A valine sits exposed on a helix of the target, bacterial small ribosomal subunit protein bS16, offering a hydrophobic foothold among polar and charged residues. The binder is a nanobody. Every structure and binding outcome here is computed rather than measured.

Target sequence: MVVIRLSRGGAKDRPFYNVVVTDSRNRRDGRFIERVGFYDPSAKEGAEGVRFKLDRVNHWVGVGAQVSDTVARLLKGYKPAAA

Starting nanobody: QVQLVESGGGSVQAGGSLRLSCAASGNTSRTYGMGWFRQGPGKEREGVASILTVLDRTYYTDSVKGRFTISQDNAKNTIYLQMNSLKPEDTAMYFCAGLRKLNIRTLRVESMAYWGRGTQVTVSS

Here is the predicted structure of the unmutated complex.
Amino acid sequence: MVVIRLSRGGAKDRPFYNVVVTDSRNRRDGRFIERVGFYDPSAKEGAEGVRFKLDRVNHWVGVGAQVSDTVARLLKGYKPAAA
Amino acid sequence: QVQLVESGGGSVQAGGSLRLSCAASGNTSRTYGMGWFRQGPGKEREGVASILTVLDRTYYTDSVKGRFTISQDNAKNTIYLQMNSLKPEDTAMYFCAGLRKLNIRTLRVESMAYWGRGTQVTVSS
Repeated sequence: MVVIRLSRGGAKDRPFYNVVVTDSRNRRDGRFIERVGFYDPSAKEGAEGVRFKLDRVNHWVGVGAQVSDTVARLLKGYKPAAA
Repeated sequence: QVQLVESGGGSVQAGGSLRLSCAASGNTSRTYGMGWFRQGPGKEREGVASILTVLDRTYYTDSVKGRFTISQDNAKNTIYLQMNSLKPEDTAMYFCAGLRKLNIRTLRVESMAYWGRGTQVTVSS
């Protein structure tokens, strides 16, 4: 089944996460269908630590993709920049 | 634990309007969506309208489309149901509910983890 979850990237001591749409049977950090955002826990002051492509997230949720608990919590706190 | 408190129920003549409110309190950090369900006498509880609050995505059962509007105030952790053109068939106890997970089965009772006590809506001819 299709899920939206975090996929770890970045350096060994500097984690960075892509928010990816993937098959739930795939390895966490393996192949995925689409990147729909990122989460950088090491982001510095003034830099974006979280970004979502909300139109793409909405699309995948609308066709039945599951959302991992961690991604759901990030979405709950997400405030996109004003237009 | 999340507490859901409904308000705005009452009696109204057919064709009238009511606005329901549901305020969520407690640990709302995992509250990703909320909705309205109703149960008439001798009937099963059914979904009416819901919203994935994190995505501002709304859902309605067919019998209320065009008459009811769900909305939210995220700052207050509150959802509203504006009910226009009310019919006697809309008479029911209306319950606020919160989603178990972020998914699109938002009008299914089994998708809900939290429930309010309900507020009565009575529509007379």

Numbering runs sequentially along each chain, with no antibody scheme, and residues belong to the binder unless marked as the target's. Each design is made from and compared with the baseline, the best design so far.

## Design 1

Can tyrosine 32 to glycine be regarded as beneficial for engaging the target?

Prediction: No, it is highly detrimental. Tyr32 in CDR1 lies against target Ala72, Arg73 and Lys76. With glycine, no reliable pose emerges, probably because the ring covering that helix is gone.

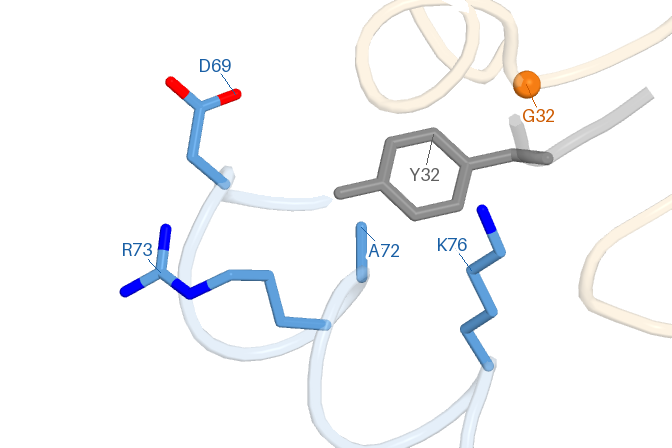
Tyrosine 32 (gray) to glycine (orange), with target Asp69, Ala72, Arg73 and Lys76 in blue. Only one of the repeated predictions is pictured each time, with dashes for its possible hydrogen bonds; a bond that most other predictions lack is treated as absent in the text.

## Design 2

For binding, is leucine 102 to glutamate an upgrade or a downgrade?

Prediction: A large downgrade. Leu102 in CDR3 nestles against target Val61, Val67 and Ala72. Burying a charge in this nonpolar patch is likely costly, and the variant finds no convincing placement.

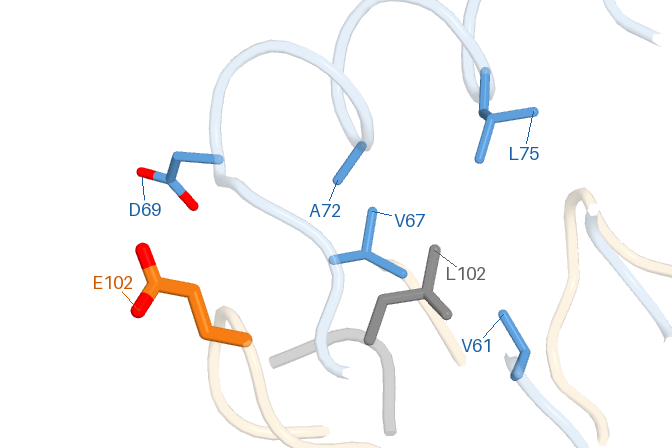
Leucine 102 to glutamate, overlaid on the baseline pose, near target Val61, Val67 and Ala72.

## Design 3

Would threonine 28 to alanine make binding worse or better?

Prediction: Worse. Thr28 in CDR1 only grazes target Lys76, and alanine makes no lasting contact. Nearby Arg30 loses its salt bridge to target Asp69, so threonine may help position the loop.

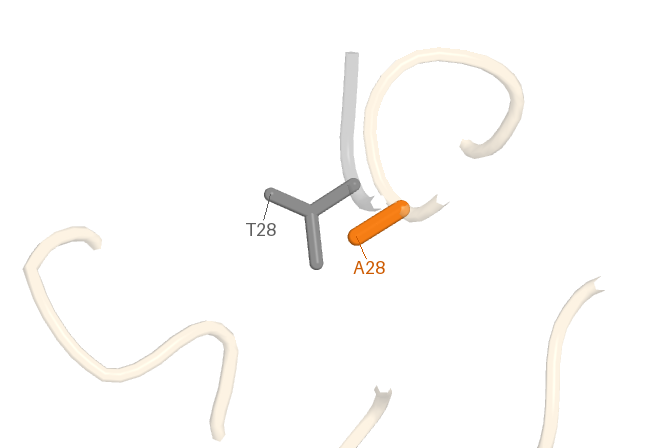
Threonine 28 to alanine, with no target residue close enough to draw.

## Design 4

Is the tyrosine 32 to serine variant a weaker or stronger partner?

Prediction: Much weaker, it appears. Serine keeps a hydroxyl but yields no dependable pose. As with glycine, the likely loss is the ring's broad contact with target Ala72, Arg73 and Lys76.

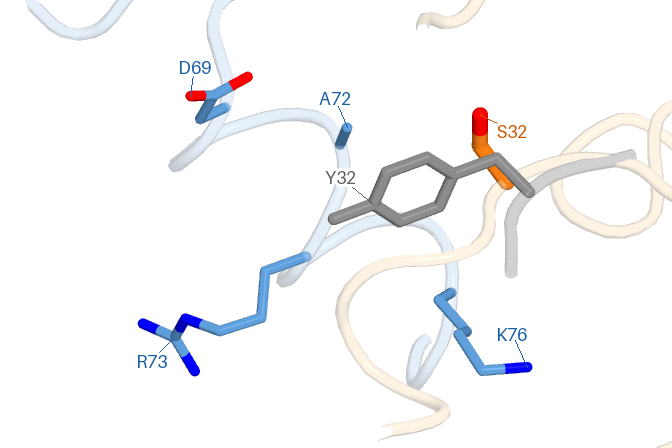
Tyrosine 32 to serine, beside target Asp69, Ala72, Arg73 and Lys76.

## Design 5

Should serine 29 to threonine, tyrosine 32 to proline and isoleucine 104 to valine leave binding worse than the baseline's?

Prediction: Yes, far worse. In the baseline, Ser29 brushes target Lys76 and Ile104 rests on target Val61 and Gly64. The variant cannot be placed reliably. Losing the Tyr32 ring could suffice, though the substitutions are not separated.

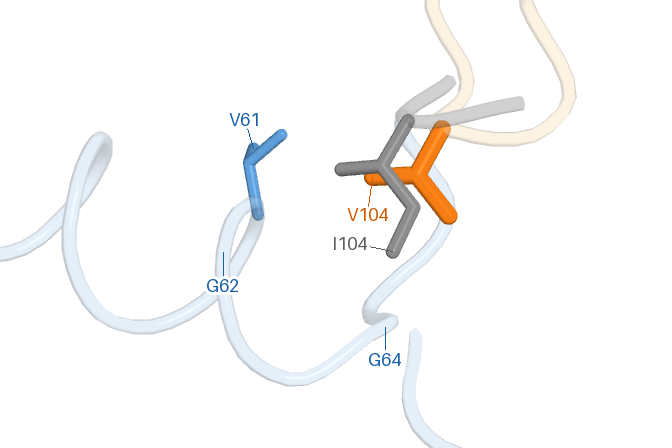
Isoleucine 104 to valine, near target Val61, Gly62 and Gly64.

## Design 6

Can leucine 55 to asparagine with arginine 57 to tyrosine be considered beneficial?

Prediction: No, the pair is very harmful. In CDR2, Leu55 touches target Val61, while its backbone and Arg57 hydrogen-bond to target Asn58. The pose becomes uncertain, perhaps because a nonpolar contact and arginine's hydrogen-bond donors vanish together.

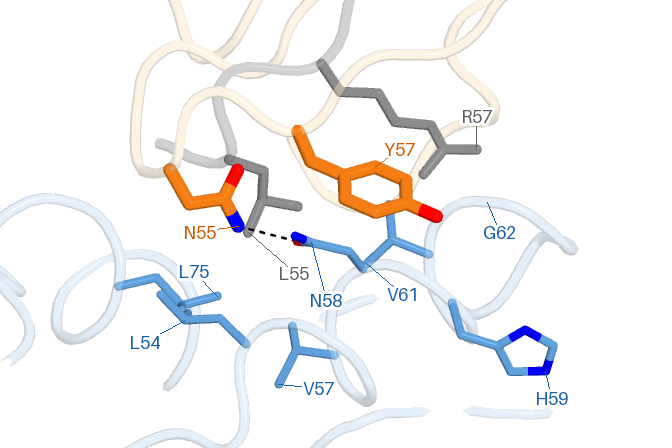
Leucine 55 to asparagine and arginine 57 to tyrosine, near target Asn58 and Val61.

## Design 7

Is leucine 55 to methionine with arginine 57 to asparagine an upgrade or a downgrade?

Prediction: A steep downgrade. No credible arrangement replaces the contacts with target Asn58 and Val61. Methionine stays hydrophobic, which casts suspicion on asparagine's shorter reach, but either could be responsible.

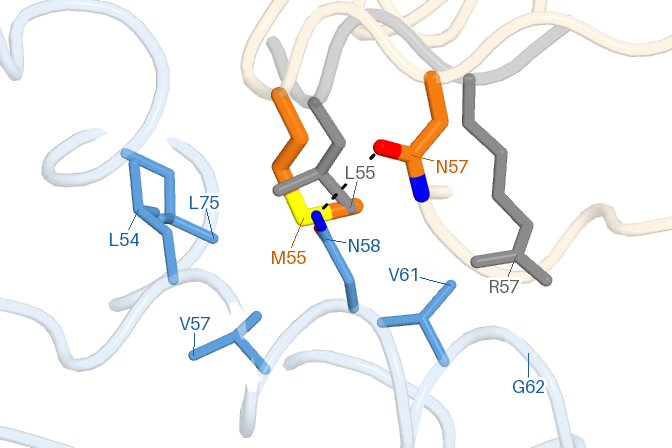
Leucine 55 to methionine and arginine 57 to asparagine, near target Asn58, Val61 and Leu75.

## Design 8

Hypothetically, would arginine 30 to glutamate with leucine 55 to phenylalanine make binding worse or better?

Prediction: Far worse, with no trustworthy pose. Arg30 pairs with target Asp69, which glutamate would be expected to repel. Phenylalanine may also crowd the spot where leucine meets target Val61.

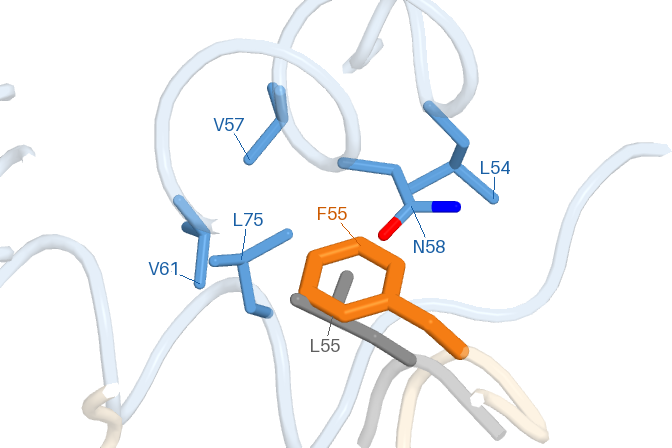
Leucine 55 to phenylalanine, near target Asn58, Val61 and Leu75.

## Design 9

Does aspartate 56 to asparagine make a weaker or stronger partner?

Prediction: Apparently neither. This CDR2 position has no steady contact with either side chain, which may explain why its charge matters little. Arg30 gains packing against target Arg73, but the baseline stays.

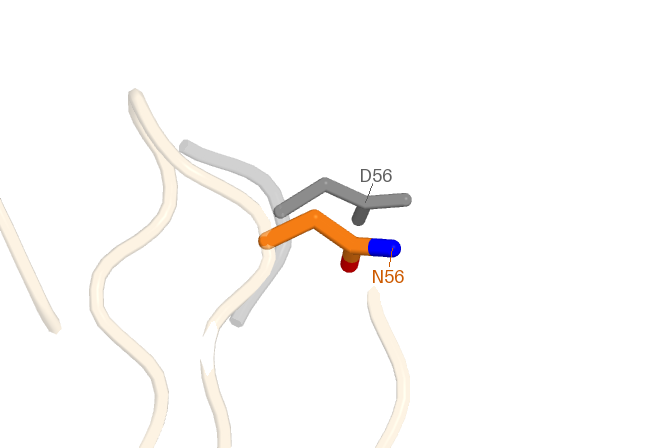
Aspartate 56 to asparagine, with no target residue within drawing range.

## Design 10

Should the isoleucine 104 to tyrosine variant bind worse than the baseline?

Prediction: No, about the same. Tyrosine rests on target Val61 and Gly64 just as isoleucine does, suggesting room for bulk at this CDR3 position but no reward for it. Isoleucine stays.

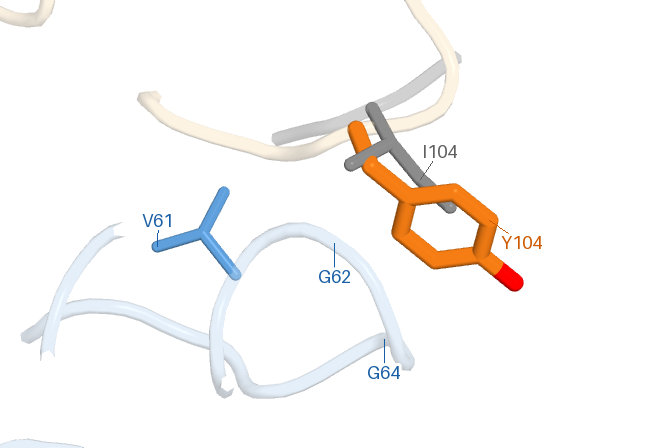
Isoleucine 104 to tyrosine, beside target Val61, Gly62 and Gly64.

## Design 11

Is leucine 55 to isoleucine beneficial for engaging the target?

Prediction: Yes, it is beneficial. Isoleucine keeps the backbone hydrogen bond to target Asn58 and the contact with target Val61, and adds packing against target Asn58 and Leu75. Branching nearer the backbone seems to fit this surface better. Arg30 also settles against target Arg73. This design becomes the baseline.

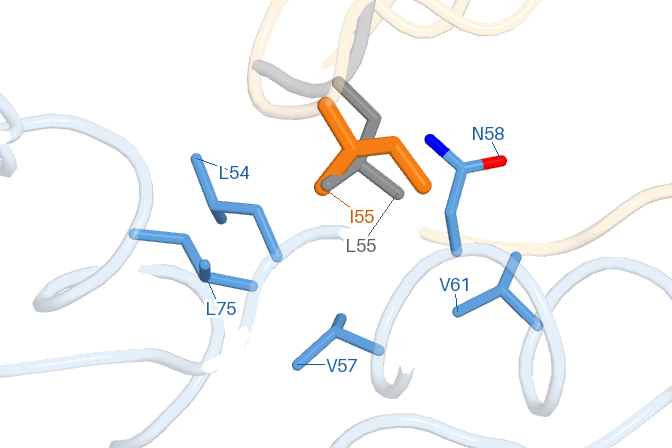
Leucine 55 to isoleucine, among target Asn58, Val61 and Leu75.

## Design 12

Is arginine 30 to isoleucine with leucine 102 to valine an upgrade or a downgrade?

Prediction: A severe downgrade, leaving the pose unresolved. Isoleucine cannot form arginine's salt bridge to target Asp69, and valine has less reach toward target Val61, Val67 and Ala72. Either might contribute.

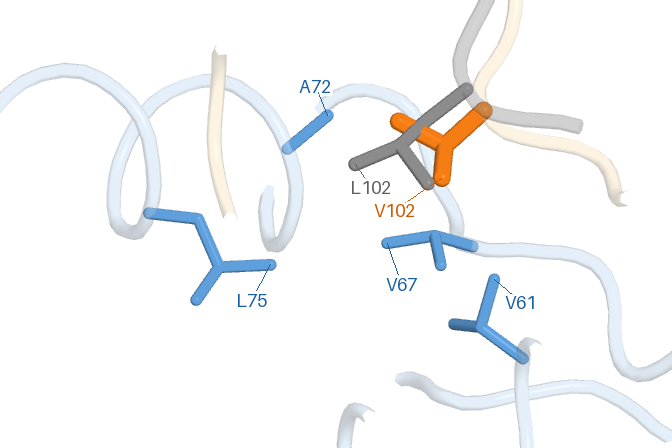
Leucine 102 to valine, near target Val61, Val67 and Ala72.

## Design 13

Would leucine 102 to valine, isoleucine 104 to arginine and threonine 106 to alanine make binding worse or better?

Prediction: Better. Val102 keeps target Val61 and Val67 but gives up Ala72. Arg104 lies along target Val63 and Gly64, leaving Val61, while position 106 makes no steady contact before or after. The contacts do not show which substitution helps, and all three enter the baseline. Valine's acceptability here points to Arg30 as the likelier loss in design 12.

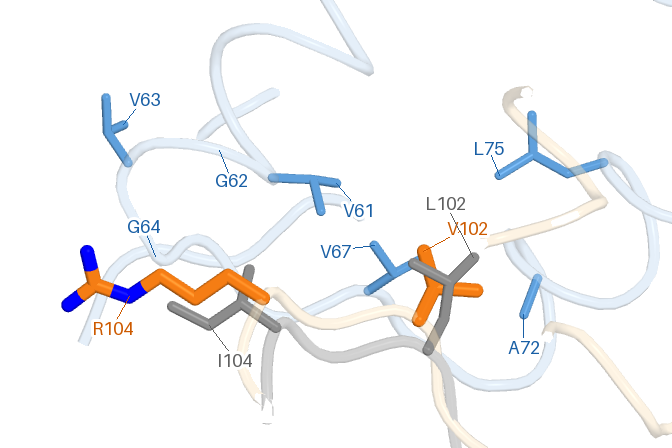
Leucine 102 to valine and isoleucine 104 to arginine, near target Val61, Val63, Gly64 and Val67.

## Design 14

Does serine 29 to glycine with isoleucine 55 to valine give a weaker or stronger partner?

Prediction: Weaker, it appears. Gly29 skims target Arg73 as well as Lys76. Val55 retains the backbone hydrogen bond but loses the packing against target Asn58, Val61 and Leu75, so it is plausibly one carbon too short.

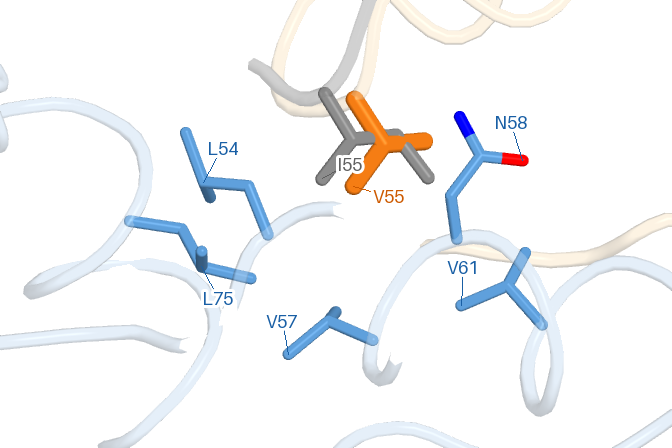
Isoleucine 55 to valine, near target Asn58, Val61 and Leu75.

## Design 15

Should the leucine 99 to glycine variant bind worse than the baseline?

Prediction: No, about the same. Neither residue at this CDR3 position holds a contact with the target, consistent with the lack of effect. Leucine is retained.

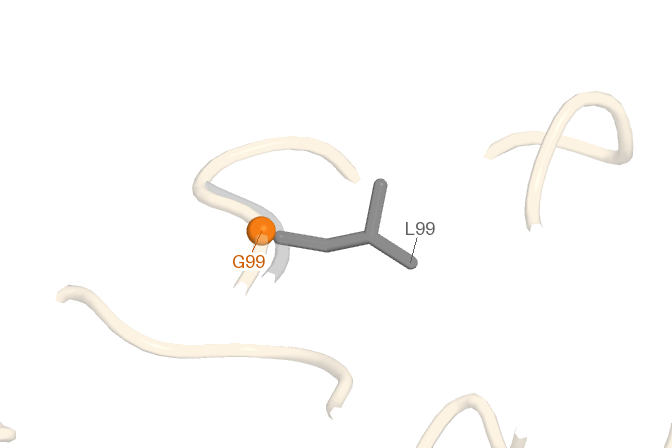
Leucine 99 to glycine, with no target residue near enough to show.

## Design 16

Can threonine 31 to glutamine with isoleucine 55 to histidine be regarded as beneficial?

Prediction: No, it is strongly detrimental. The Thr31 backbone hydrogen-bonds to target Lys76, and Ile55 fits against target Asn58, Val61 and Leu75. The variant has no settled pose. Histidine's polar ring may suit that patch poorly, and glutamine may disturb CDR1.

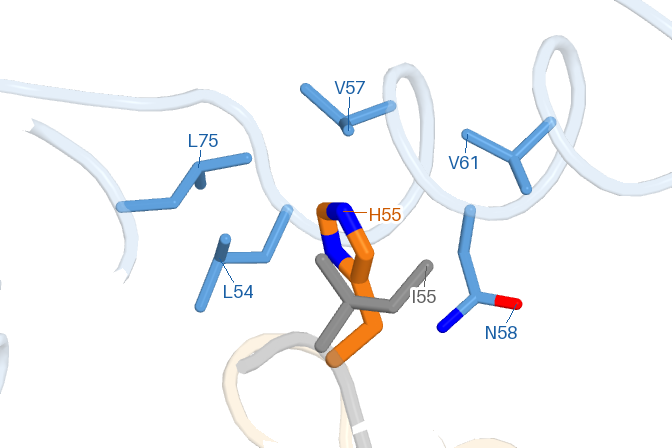
Isoleucine 55 to histidine, overlaid on the baseline pose, near target Asn58, Val61 and Leu75.

## Design 17

Is threonine 31 to leucine with valine 54 to threonine an upgrade or a downgrade?

Prediction: A major downgrade, without a reliable placement. Val54 in CDR2 leans on target Leu75 and Lys76, where threonine would bring a hydroxyl into nonpolar packing. Replacing Thr31 could also unsettle its backbone bond to target Lys76.

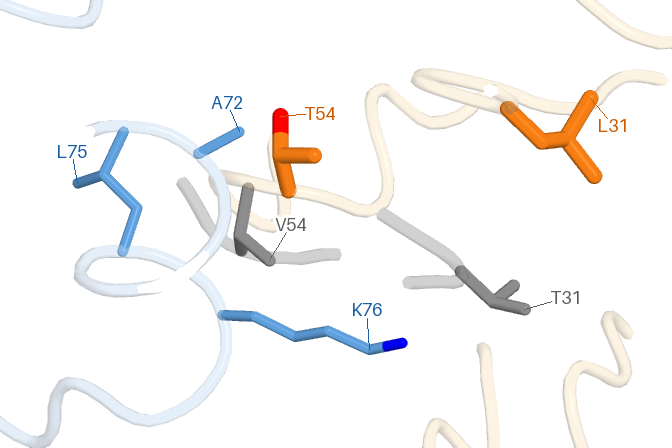
Valine 54 to threonine and threonine 31 to leucine, near target Ala72, Leu75 and Lys76.

## Design 18

Would serine 29 to lysine with asparagine 103 to threonine make binding worse or better?

Prediction: Better. Lys29 only grazes target Arg73 and Lys76, much as serine grazes the latter, and Thr103 loses asparagine's faint touch on target Val61 and Gln66. These contacts do not explain the gain. Both substitutions are carried forward.

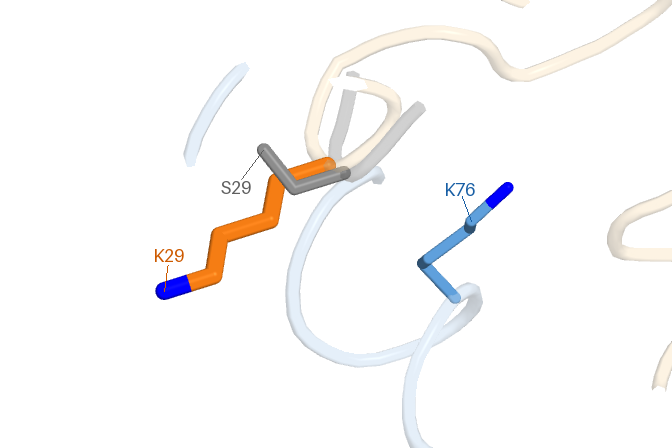
Serine 29 to lysine, beside target Lys76.

## Design 19

Does arginine 30 to leucine with valine 54 to leucine make a weaker or stronger partner?

Prediction: Much weaker, it appears, with no convincing pose. Leu30 cannot pair with target Asp69, and Leu54 may be too large where valine meets target Leu75 and Lys76. Their effects cannot be told apart.

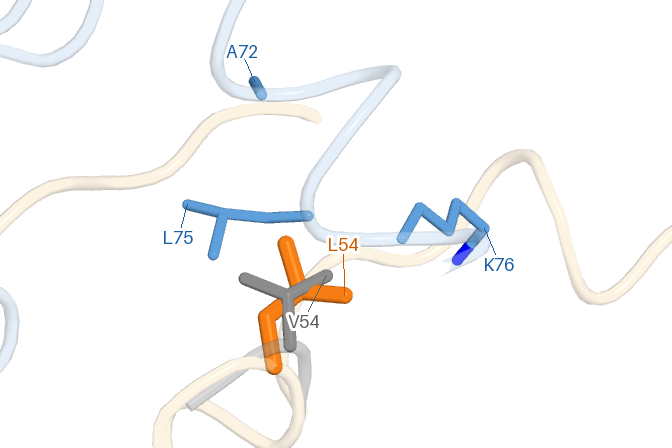
Valine 54 to leucine, near target Ala72, Leu75 and Lys76.

## What does this target want from a binder?

Design 18 is the best overall, with a confidently modelled interface and far better predicted binding than the start. It carries Lys29, Ile55, Val102, Thr103, Arg104 and Ala106.

Final sequence: QVQLVESGGGSVQAGGSLRLSCAASGNTKRTYGMGWFRQGPGKEREGVASILTVIDRTYYTDSVKGRFTISQDNAKNTIYLQMNSLKPEDTAMYFCAGLRKVTRRALRVESMAYWGRGTQVTVSS

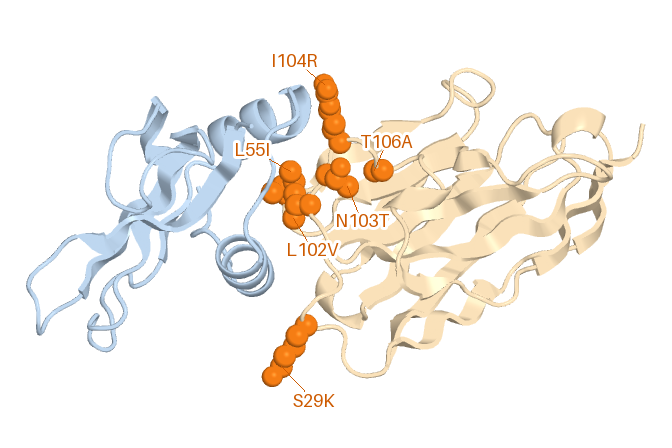
The final complex, with the target pale blue, the binder pale orange and side chains that differ from the start as orange spheres.

The predictions favor an aromatic ring at position 32, where tyrosine covers target Ala72, Arg73 and Lys76 and, in the final design, hydrogen-bonds to target Asp69. They also favor closely fitted aliphatic side chains around target Val61, Val67 and Leu75: isoleucine at 55, the only gain traced to a single substitution, and valine or leucine at 102. Thr28, whose backbone ends up bonded to target Lys76, is preferred over alanine.

Arg30 paired with target Asp69, Arg57 bonded to target Asn58, and Thr31 and Val54 beside target Lys76 all look worth keeping, though each is only ever replaced alongside another residue. Positions 56, 99 and 104 appear more forgiving.

The predictions disfavor small residues at 32 and a negative charge at 102. With less certainty, they also argue against shorter, polar or aromatic side chains at 55.